Binding a DUF4258 protein with a nanobody

How does a binder grip a surface where charged and greasy side chains lie side by side? Covering a nonpolar group releases ordered water, but covering a charge strips away water that a partner must replace. That was the problem posed by an archaeal DUF4258 domain-containing protein.

The target sequence was: MLIDKIKEQILLNNYIITFHAHRRMDERGISTEDLVNLILDGSIIEDYPDSRPCPSALIAGRAGWRYCHAVVALCENHLRIITVYWPEDGEWKDNMTRRMN

The starting nanobody was: EVQLVESGGGVVQPGRSLRLSCAASGFTFSDSTMHWVRQAPGKGLEWIGYILLGEVIKYNPSLKSLVTISRDDSTNTLYLQMNSLRAEDTAIYYCAKSKDDDSLSTDLSDLDYWGKGTLVTVSS

A model of the two together, with the target as the first chain:
Amino acid sequence: MLIDKIKEQILLNNYIITFHAHRRMDERGISTEDLVNLILDGSIIEDYPDSRPCPSALIAGRAGWRYCHAVVALCENHLRIITVYWPEDGEWKDNMTRRMN
Amino acid sequence: EVQLVESGGGVVQPGRSLRLSCAASGFTFSDSTMHWVRQAPGKGLEWIGYILLGEVIKYNPSLKSLVTISRDDSTNTLYLQMNSLRAEDTAIYYCAKSKDDDSLSTDLSDLDYWGKGTLVTVSS
Repeated sequence: MLIDKIKEQILLNNYIITFHAHRRMDERGISTEDLVNLILDGSIIEDYPDSRPCPSALIAGRAGWRYCHAVVALCENHLRIITVYWPEDGEWKDNMTRRMN
Repeated sequence: EVQLVESGGGVVQPGRSLRLSCAASGFTFSDSTMHWVRQAPGKGLEWIGYILLGEVIKYNPSLKSLVTISRDDSTNTLYLQMNSLRAEDTAIYYCAKSKDDDSLSTDLSDLDYWGKGTLVTVSS
């Protein structure tokens, strides 16, 4: 999965925020602008190629001064935003590497 | 309050298929990452895979050819389809979840809620 294709869908405004992602963004204080910025700044840090119906990836990028994570599915004709969260230090090293244990 | 109940285990012949179910209650199932884990006799726990929202799926690479994970959010049921079973697939099979609904960790220590398991015996 190529990050440039994901960024292209964002720039074309060709994405859908799922109901789950909308709720999590509201609960976590993450705006649509934060989401757009994190993806446009972002890089893929984990791949989920077995996902259905479309392959998925975890993107890490900056939303202002904070690192933010988004799980996205890249479909043939659109991008789906599955969830968005602020990474926790206990789970992530430098906001990019999943801690073991 | 969280309850996970596995079913569908039993004795099957090698080469056969089997579908396990996990009935979930006490939480919003459709928002949760759900896992399958197994434990063969005399061995440690082996993570099988997870599914989030029916969309984000990851499998243990050594088991990917054997298994398919799916879910039905209308019945709060998680499934594990196993094909071409071998004697080494004899194990207790568990469904599990973490407290954090969006967690995509494969670390078994992050799984806070477990079912009692269902026994699968692959024997001729």

Nothing was measured in a laboratory: every structure and outcome was a computed prediction. Residues are numbered sequentially along each chain, without an antibody scheme.

A script chose the substitutions and made them on the best design so far, which I will call the reference. At first this was the starting nanobody, which met the target mainly through its CDR2 and CDR3 loops.

The first design changed binder Glu55 to Pro and Asp102 to Tyr, and predicted affinity fell far below the reference. Glu55, in CDR2, had formed a salt bridge with target Arg80 and backbone hydrogen bonds with Ser51 and Arg52. Asp102, in CDR3, had paired with target Arg24 and Arg28. Both charges were gone, no reliable complex emerged, and the blame could not be divided.

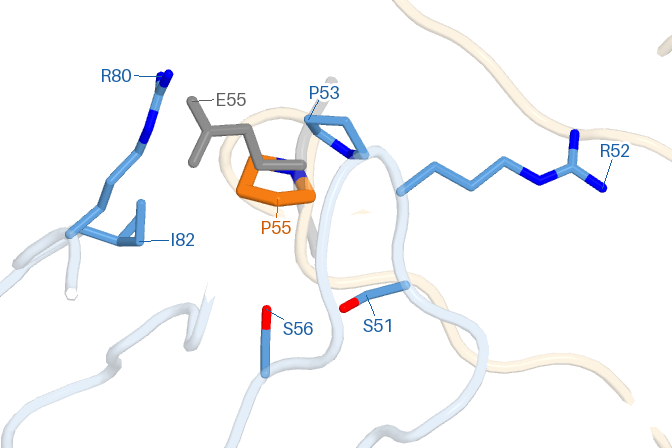
Glu55 to Pro, with the old side chain gray, the new one orange, and target residues including Ser51, Arg52 and Arg80 blue. Only one of the repeated predictions is pictured each time, with dashes for its possible hydrogen bonds; the description keeps to bonds found in a majority of the models.

The predicted affinity conferred by Tyr50 to Met with Asp102 to Tyr trailed the reference badly. Binder Tyr50, in CDR2, had only grazed target Tyr48, whereas Asp102 had hydrogen-bonded to target His20 and Thr83 besides pairing with the arginines. The lost aspartate seemed the likelier cause, though it was not isolated and the binder's placement was uncertain.

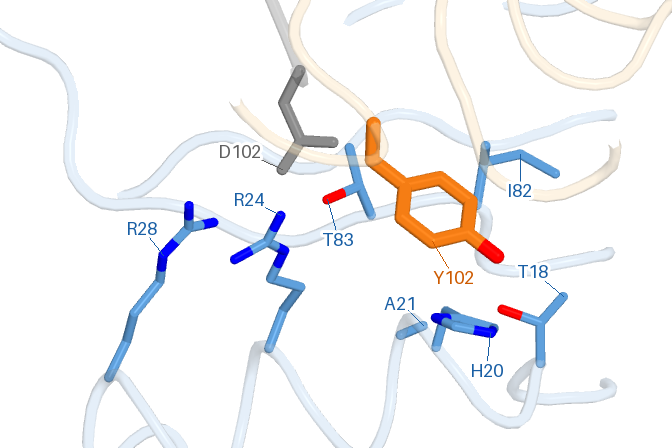
Asp102 to Tyr, beside target His20, Arg24, Arg28 and Thr83.

Leu104 to Phe rendered the binder much less potent in the prediction. This CDR3 leucine had rested against target Tyr48, its backbone hydrogen-bonded to Arg98. Phenylalanine gave no dependable arrangement despite being hydrophobic, which suggested that shape mattered here.

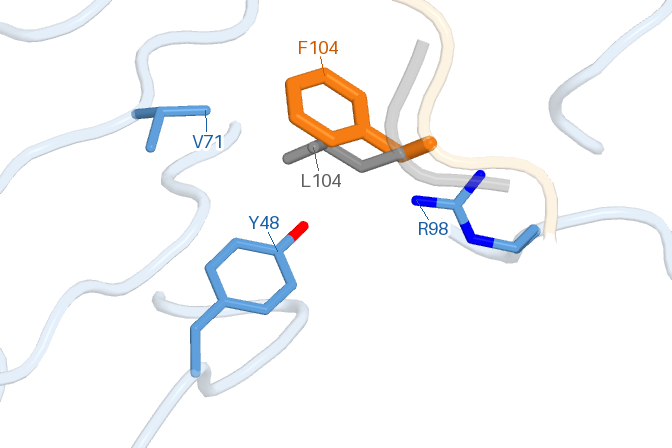
Leu104 to Phe, with target Tyr48, Val71 and Arg98.

With Asp102 to Pro and Asp107 to Leu in the binder's CDR3, computed affinity decreased. Proline could not replace the salt bridges to target Arg24 and Arg28, and Asp107 had lain against target Asn101. Either substitution could have hurt, and the new complex was too uncertain to interpret.

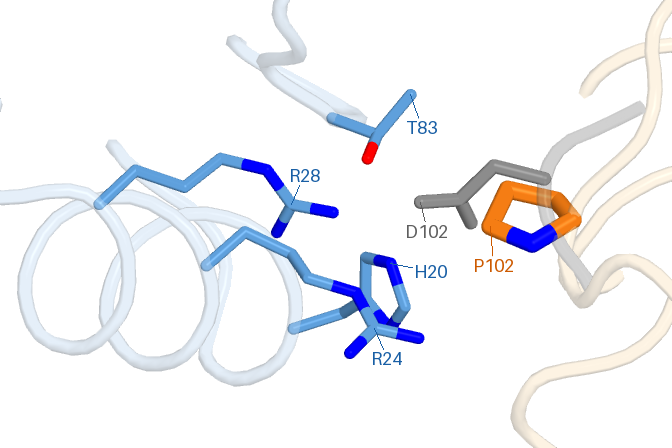
Asp102 to Pro, among target His20, Arg24, Arg28 and Thr83.

The modelled affinity from Val56 to Ile and Ser98 to Thr fell short of the reference. In CDR2, Ile56 kept valine's contacts with target Tyr48 and Ile82 and added Val71, while binder position 98 made no lasting contact either way. However, binder Glu55 lost its packing against target Ile82, and Asp102 against Thr83. The extra bulk may have displaced neighbouring contacts.

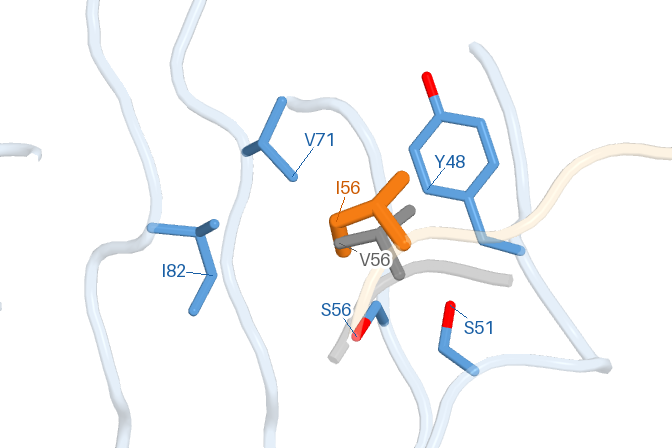
Val56 to Ile, near target Tyr48, Val71 and Ile82.

Gly54 to Tyr with Ser109 to Ile left predicted binding about the same, and the reference stayed. Tyr54, in CDR2, only brushed target Arg52, as glycine had, and Ile109, in CDR3, lost a faint contact with target Asn101. Gains and losses elsewhere may have cancelled: binder Ser103, for instance, found a hydrogen bond to target Glu91, while binder Glu55 stopped leaning on target Ile82.

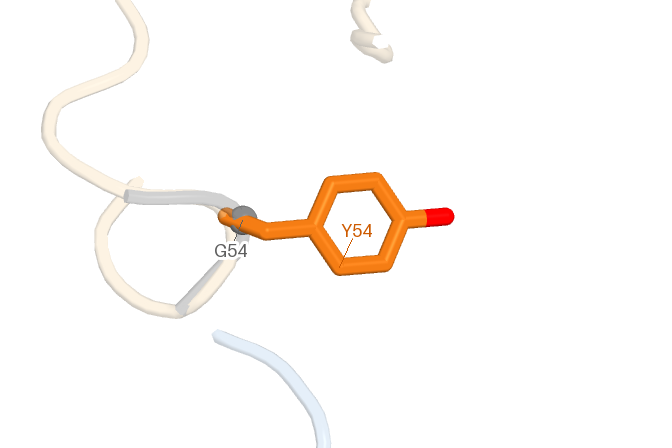
Gly54 to Tyr, with no target residue near enough to draw.

The next design carried Leu104 to Asp and Ser105 to Asn, and expected affinity dropped sharply. Binder Ser105 had only skimmed target Glu91 and Arg98, but the leucine had covered part of target Tyr48. No trustworthy complex resulted, plausibly because a charge was a poor replacement for that nonpolar contact.

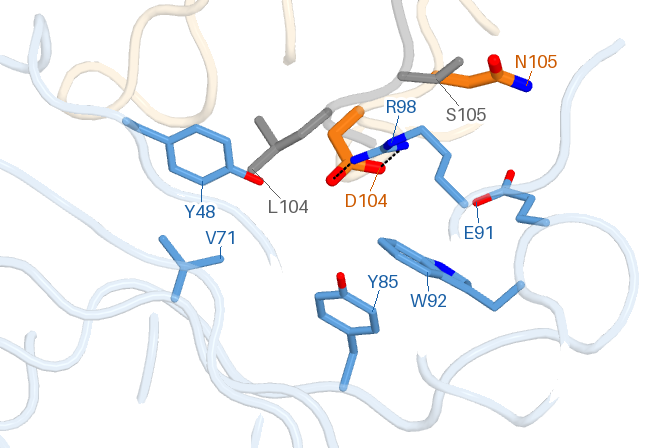
Leu104 to Asp and Ser105 to Asn, with target Tyr48, Val71, Glu91 and Arg98.

The computed affinity from Leu104 to Gln and Ser105 to Lys lagged behind the reference, and the binding geometry was unresolved. Glutamine offered target Tyr48 a polar amide in place of hydrocarbon, and lysine may have brought positive charge near target Arg98. Either could have contributed.

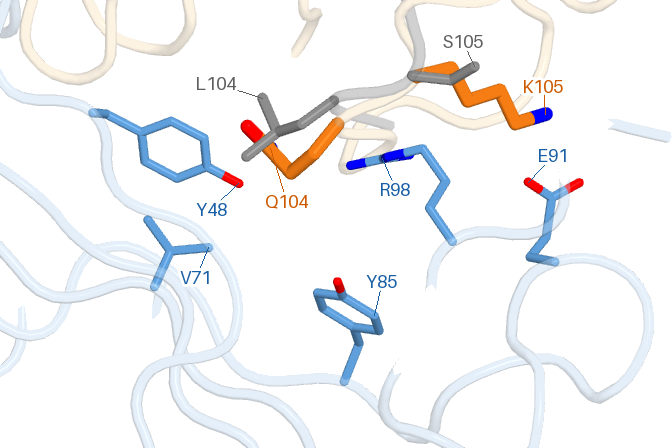
Leu104 to Gln and Ser105 to Lys, near target Tyr48, Glu91 and Arg98.

Leu104 to Tyr, on its own, made the binder far weaker in the prediction. As with phenylalanine, it found no convincing position on the target. I would infer that the space beside target Tyr48 suited a compact, branched side chain better than a rigid ring.

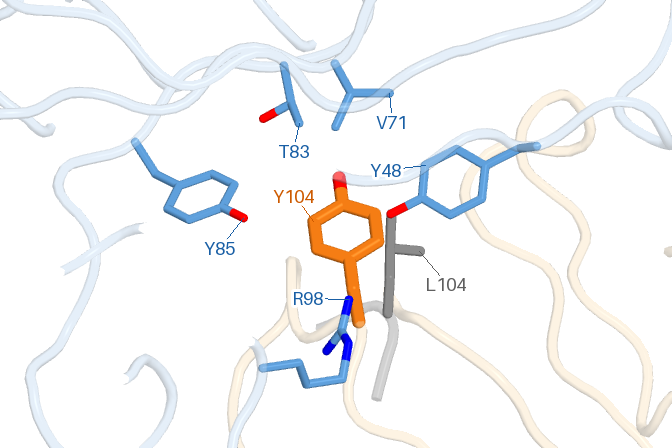
Leu104 to Tyr, among target Tyr48, Val71, Tyr85 and Arg98.

With Glu55 to Ile on the binder, predicted affinity increased, and this design became the reference. Isoleucine gave up the salt bridge to target Arg80 but kept the backbone hydrogen bonds to Ser51 and Arg52 and the packing against Ile82. In this setting, a nonpolar neighbour for Ile82 was perhaps worth more than the charge pair.

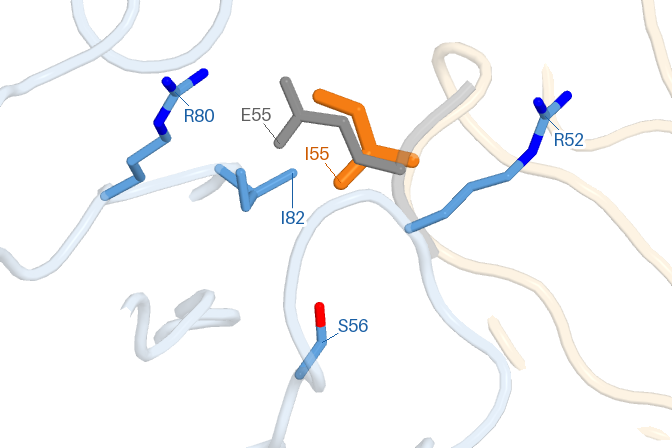
Glu55 to Ile, beside target Arg52, Arg80 and Ile82.

The modelled affinity conferred by Leu52 to Phe exceeded that of the reference. The CDR2 leucine had made no consistent contact, whereas the ring reached target His20, Ile82 and Thr83, apparently filling unused space. Binder Tyr59 also gained a backbone hydrogen bond to target Asp50. Phe52 was carried forward.

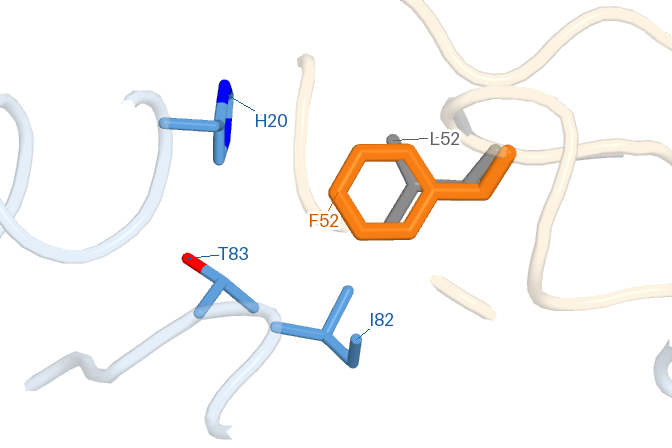
Leu52 to Phe, with target His20, Ile82 and Thr83.

Ser109 to Gly made the binder neither clearly stronger nor weaker in the prediction, and was not kept. In this reference, the serine hydrogen-bonded to target Asn101, which glycine scarcely reached. That bond seemed to be worth little, as often happens where water competes.

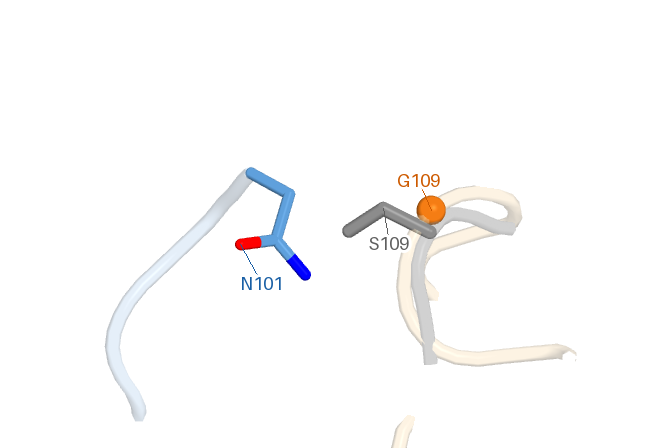
Ser109 to Gly, next to target Asn101.

When the binder went from Phe52 to Trp, computed affinity fell steeply. Phenylalanine had fitted against target His20, Ile82 and Thr83, but tryptophan yielded no credible complex. A space that leucine had left unfilled was probably too small for the fused rings.

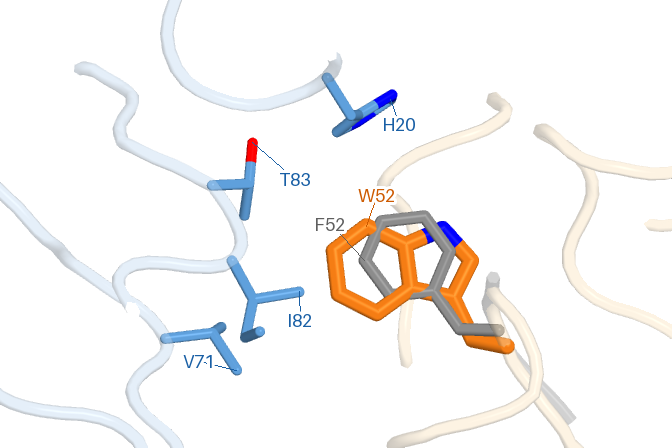
Phe52 to Trp, among target His20, Val71, Ile82 and Thr83.

The predicted affinity from Tyr50 to Phe with Gly54 to Trp surpassed the reference, and both were kept. Without the hydroxyl, binder Phe50 settled against target Tyr48, and binder Lys58 now met that ring too. Trp54 only lightly touched target Arg52 and Pro53. Closer packing around Tyr48 was a reasonable explanation, but neither substitution was tested alone.

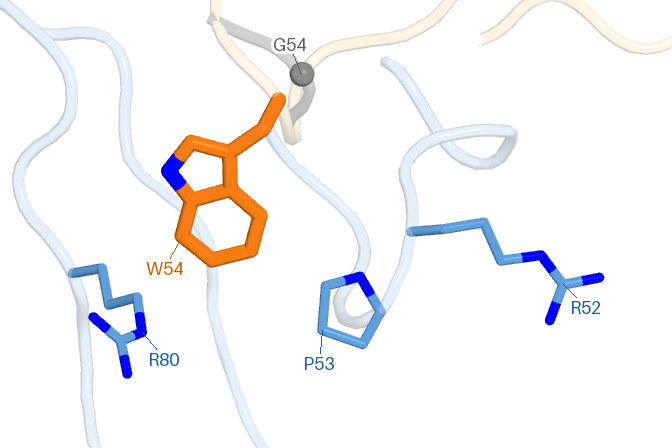
Gly54 to Trp, near target Arg52, Pro53 and Arg80.

Asp31 to Leu rendered the binder less potent in the prediction. This CDR1 aspartate had hydrogen-bonded to target His20 and formed salt bridges with Arg23 and Arg24. Leucine retained only a glancing contact with His20, so this basic, helical patch appeared to prefer an acidic partner.

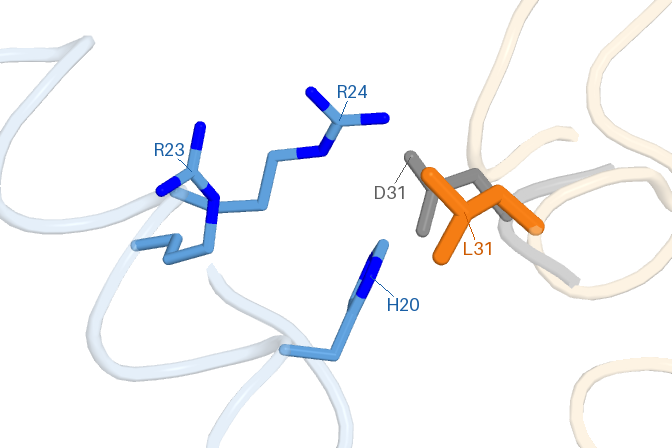
Asp31 to Leu, with target His20, Arg23 and Arg24.

With Leu104 to Met on the binder, expected affinity decreased. Leucine by now lay against both target Tyr48 and Val71, but methionine held only Tyr48, and binder Ser105 lost its packing against target Arg98. A flexible, unbranched chain seemed to fill the space less well.

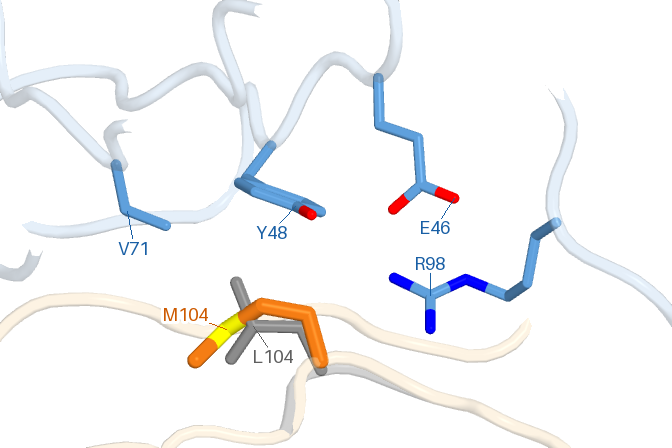
Leu104 to Met, beside target Glu46, Tyr48, Val71 and Arg98.

The computed affinity conferred by Ile55 to Glu with Ser109 to Gly exceeded the reference, and both were carried forward. Glu55 regained its salt bridge to target Arg80 while losing the backbone bond to Ser51, and Gly109 gave up the bond to target Asn101. Earlier, isoleucine had beaten glutamate and the glycine alone had been neutral. The contacts did not explain the difference, though the changes around position 55 may have shifted its preference.

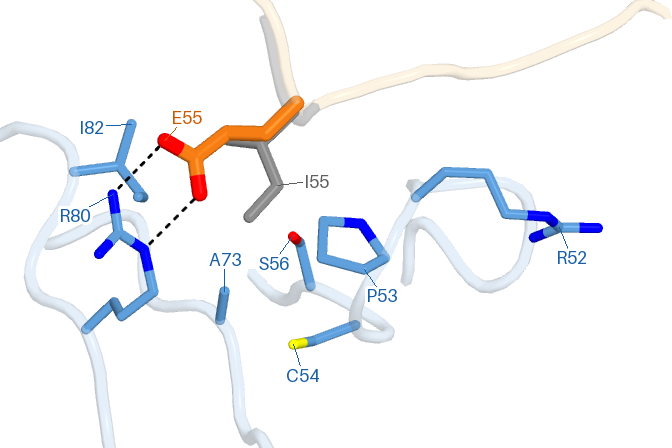
Ile55 to Glu, with target Arg52, Pro53, Arg80 and Ile82.

Ser103 to Pro left the binder with far weaker predicted binding. The serine had hardly met target Arg98, and proline made no stable contact. Binder Leu104 gained a backbone hydrogen bond to that arginine, but Ser105 lost its packing there, and binder Tyr59 lost its bond to target Asp50. Proline restricts the backbone, so it may have reshaped CDR3.

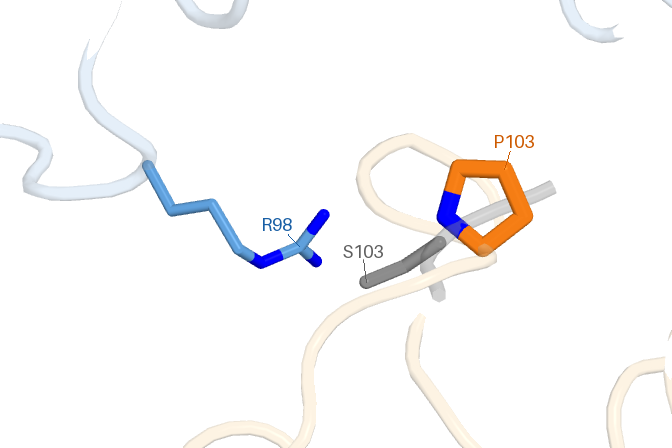
Ser103 to Pro, near target Arg98.

The best design overall therefore carried Tyr50 to Phe, Leu52 to Phe, Gly54 to Trp and Ser109 to Gly, with Glu55 restored. Its interface was confidently modelled, and its predicted binding was far better than at the start.

Its sequence was: EVQLVESGGGVVQPGRSLRLSCAASGFTFSDSTMHWVRQAPGKGLEWIGFIFLWEVIKYNPSLKSLVTISRDDSTNTLYLQMNSLRAEDTAIYYCAKSKDDDSLSTDLGDLDYWGKGTLVTVSS

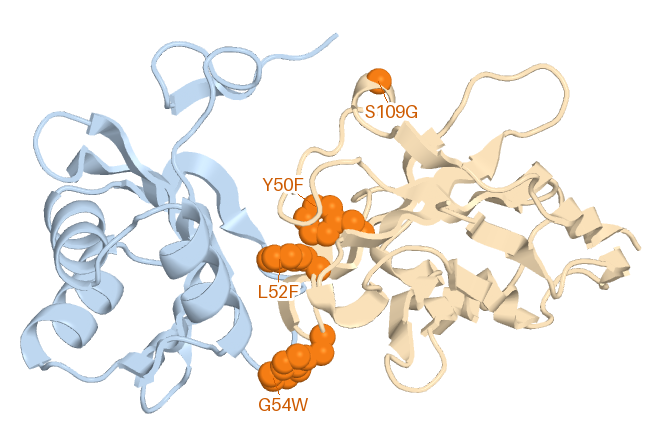
The whole final complex, with the target pale blue, the binder pale orange, and side chains that differ from the start as orange spheres.

So what did this target want? The predictions favored acidic side chains facing its basic patch: binder Asp31 at target His20 and Arg23, and binder Asp102 at target Arg24 and Arg28, although Asp102 was only ever replaced alongside another residue. Against the target's strands they favored closely fitted hydrophobic groups, with binder Phe52 on target Ile82 and Thr83, Val56 on Tyr48 and Ile82, and Leu104 on Tyr48 and Val71. Binder Phe50 and Trp54 helped as a pair. Position 55 took glutamate or isoleucine depending on context, both keeping the backbone bond to target Arg52.

The predictions argued against removing those aspartates, enlarging Phe52 to tryptophan, or exchanging Leu104 for anything tried, whether aromatic, polar or unbranched. Every design that introduced proline also lost ground, with position 103 the isolated case. What they favored was matching the target's charges and filling its nonpolar spaces with side chains just large enough to fit.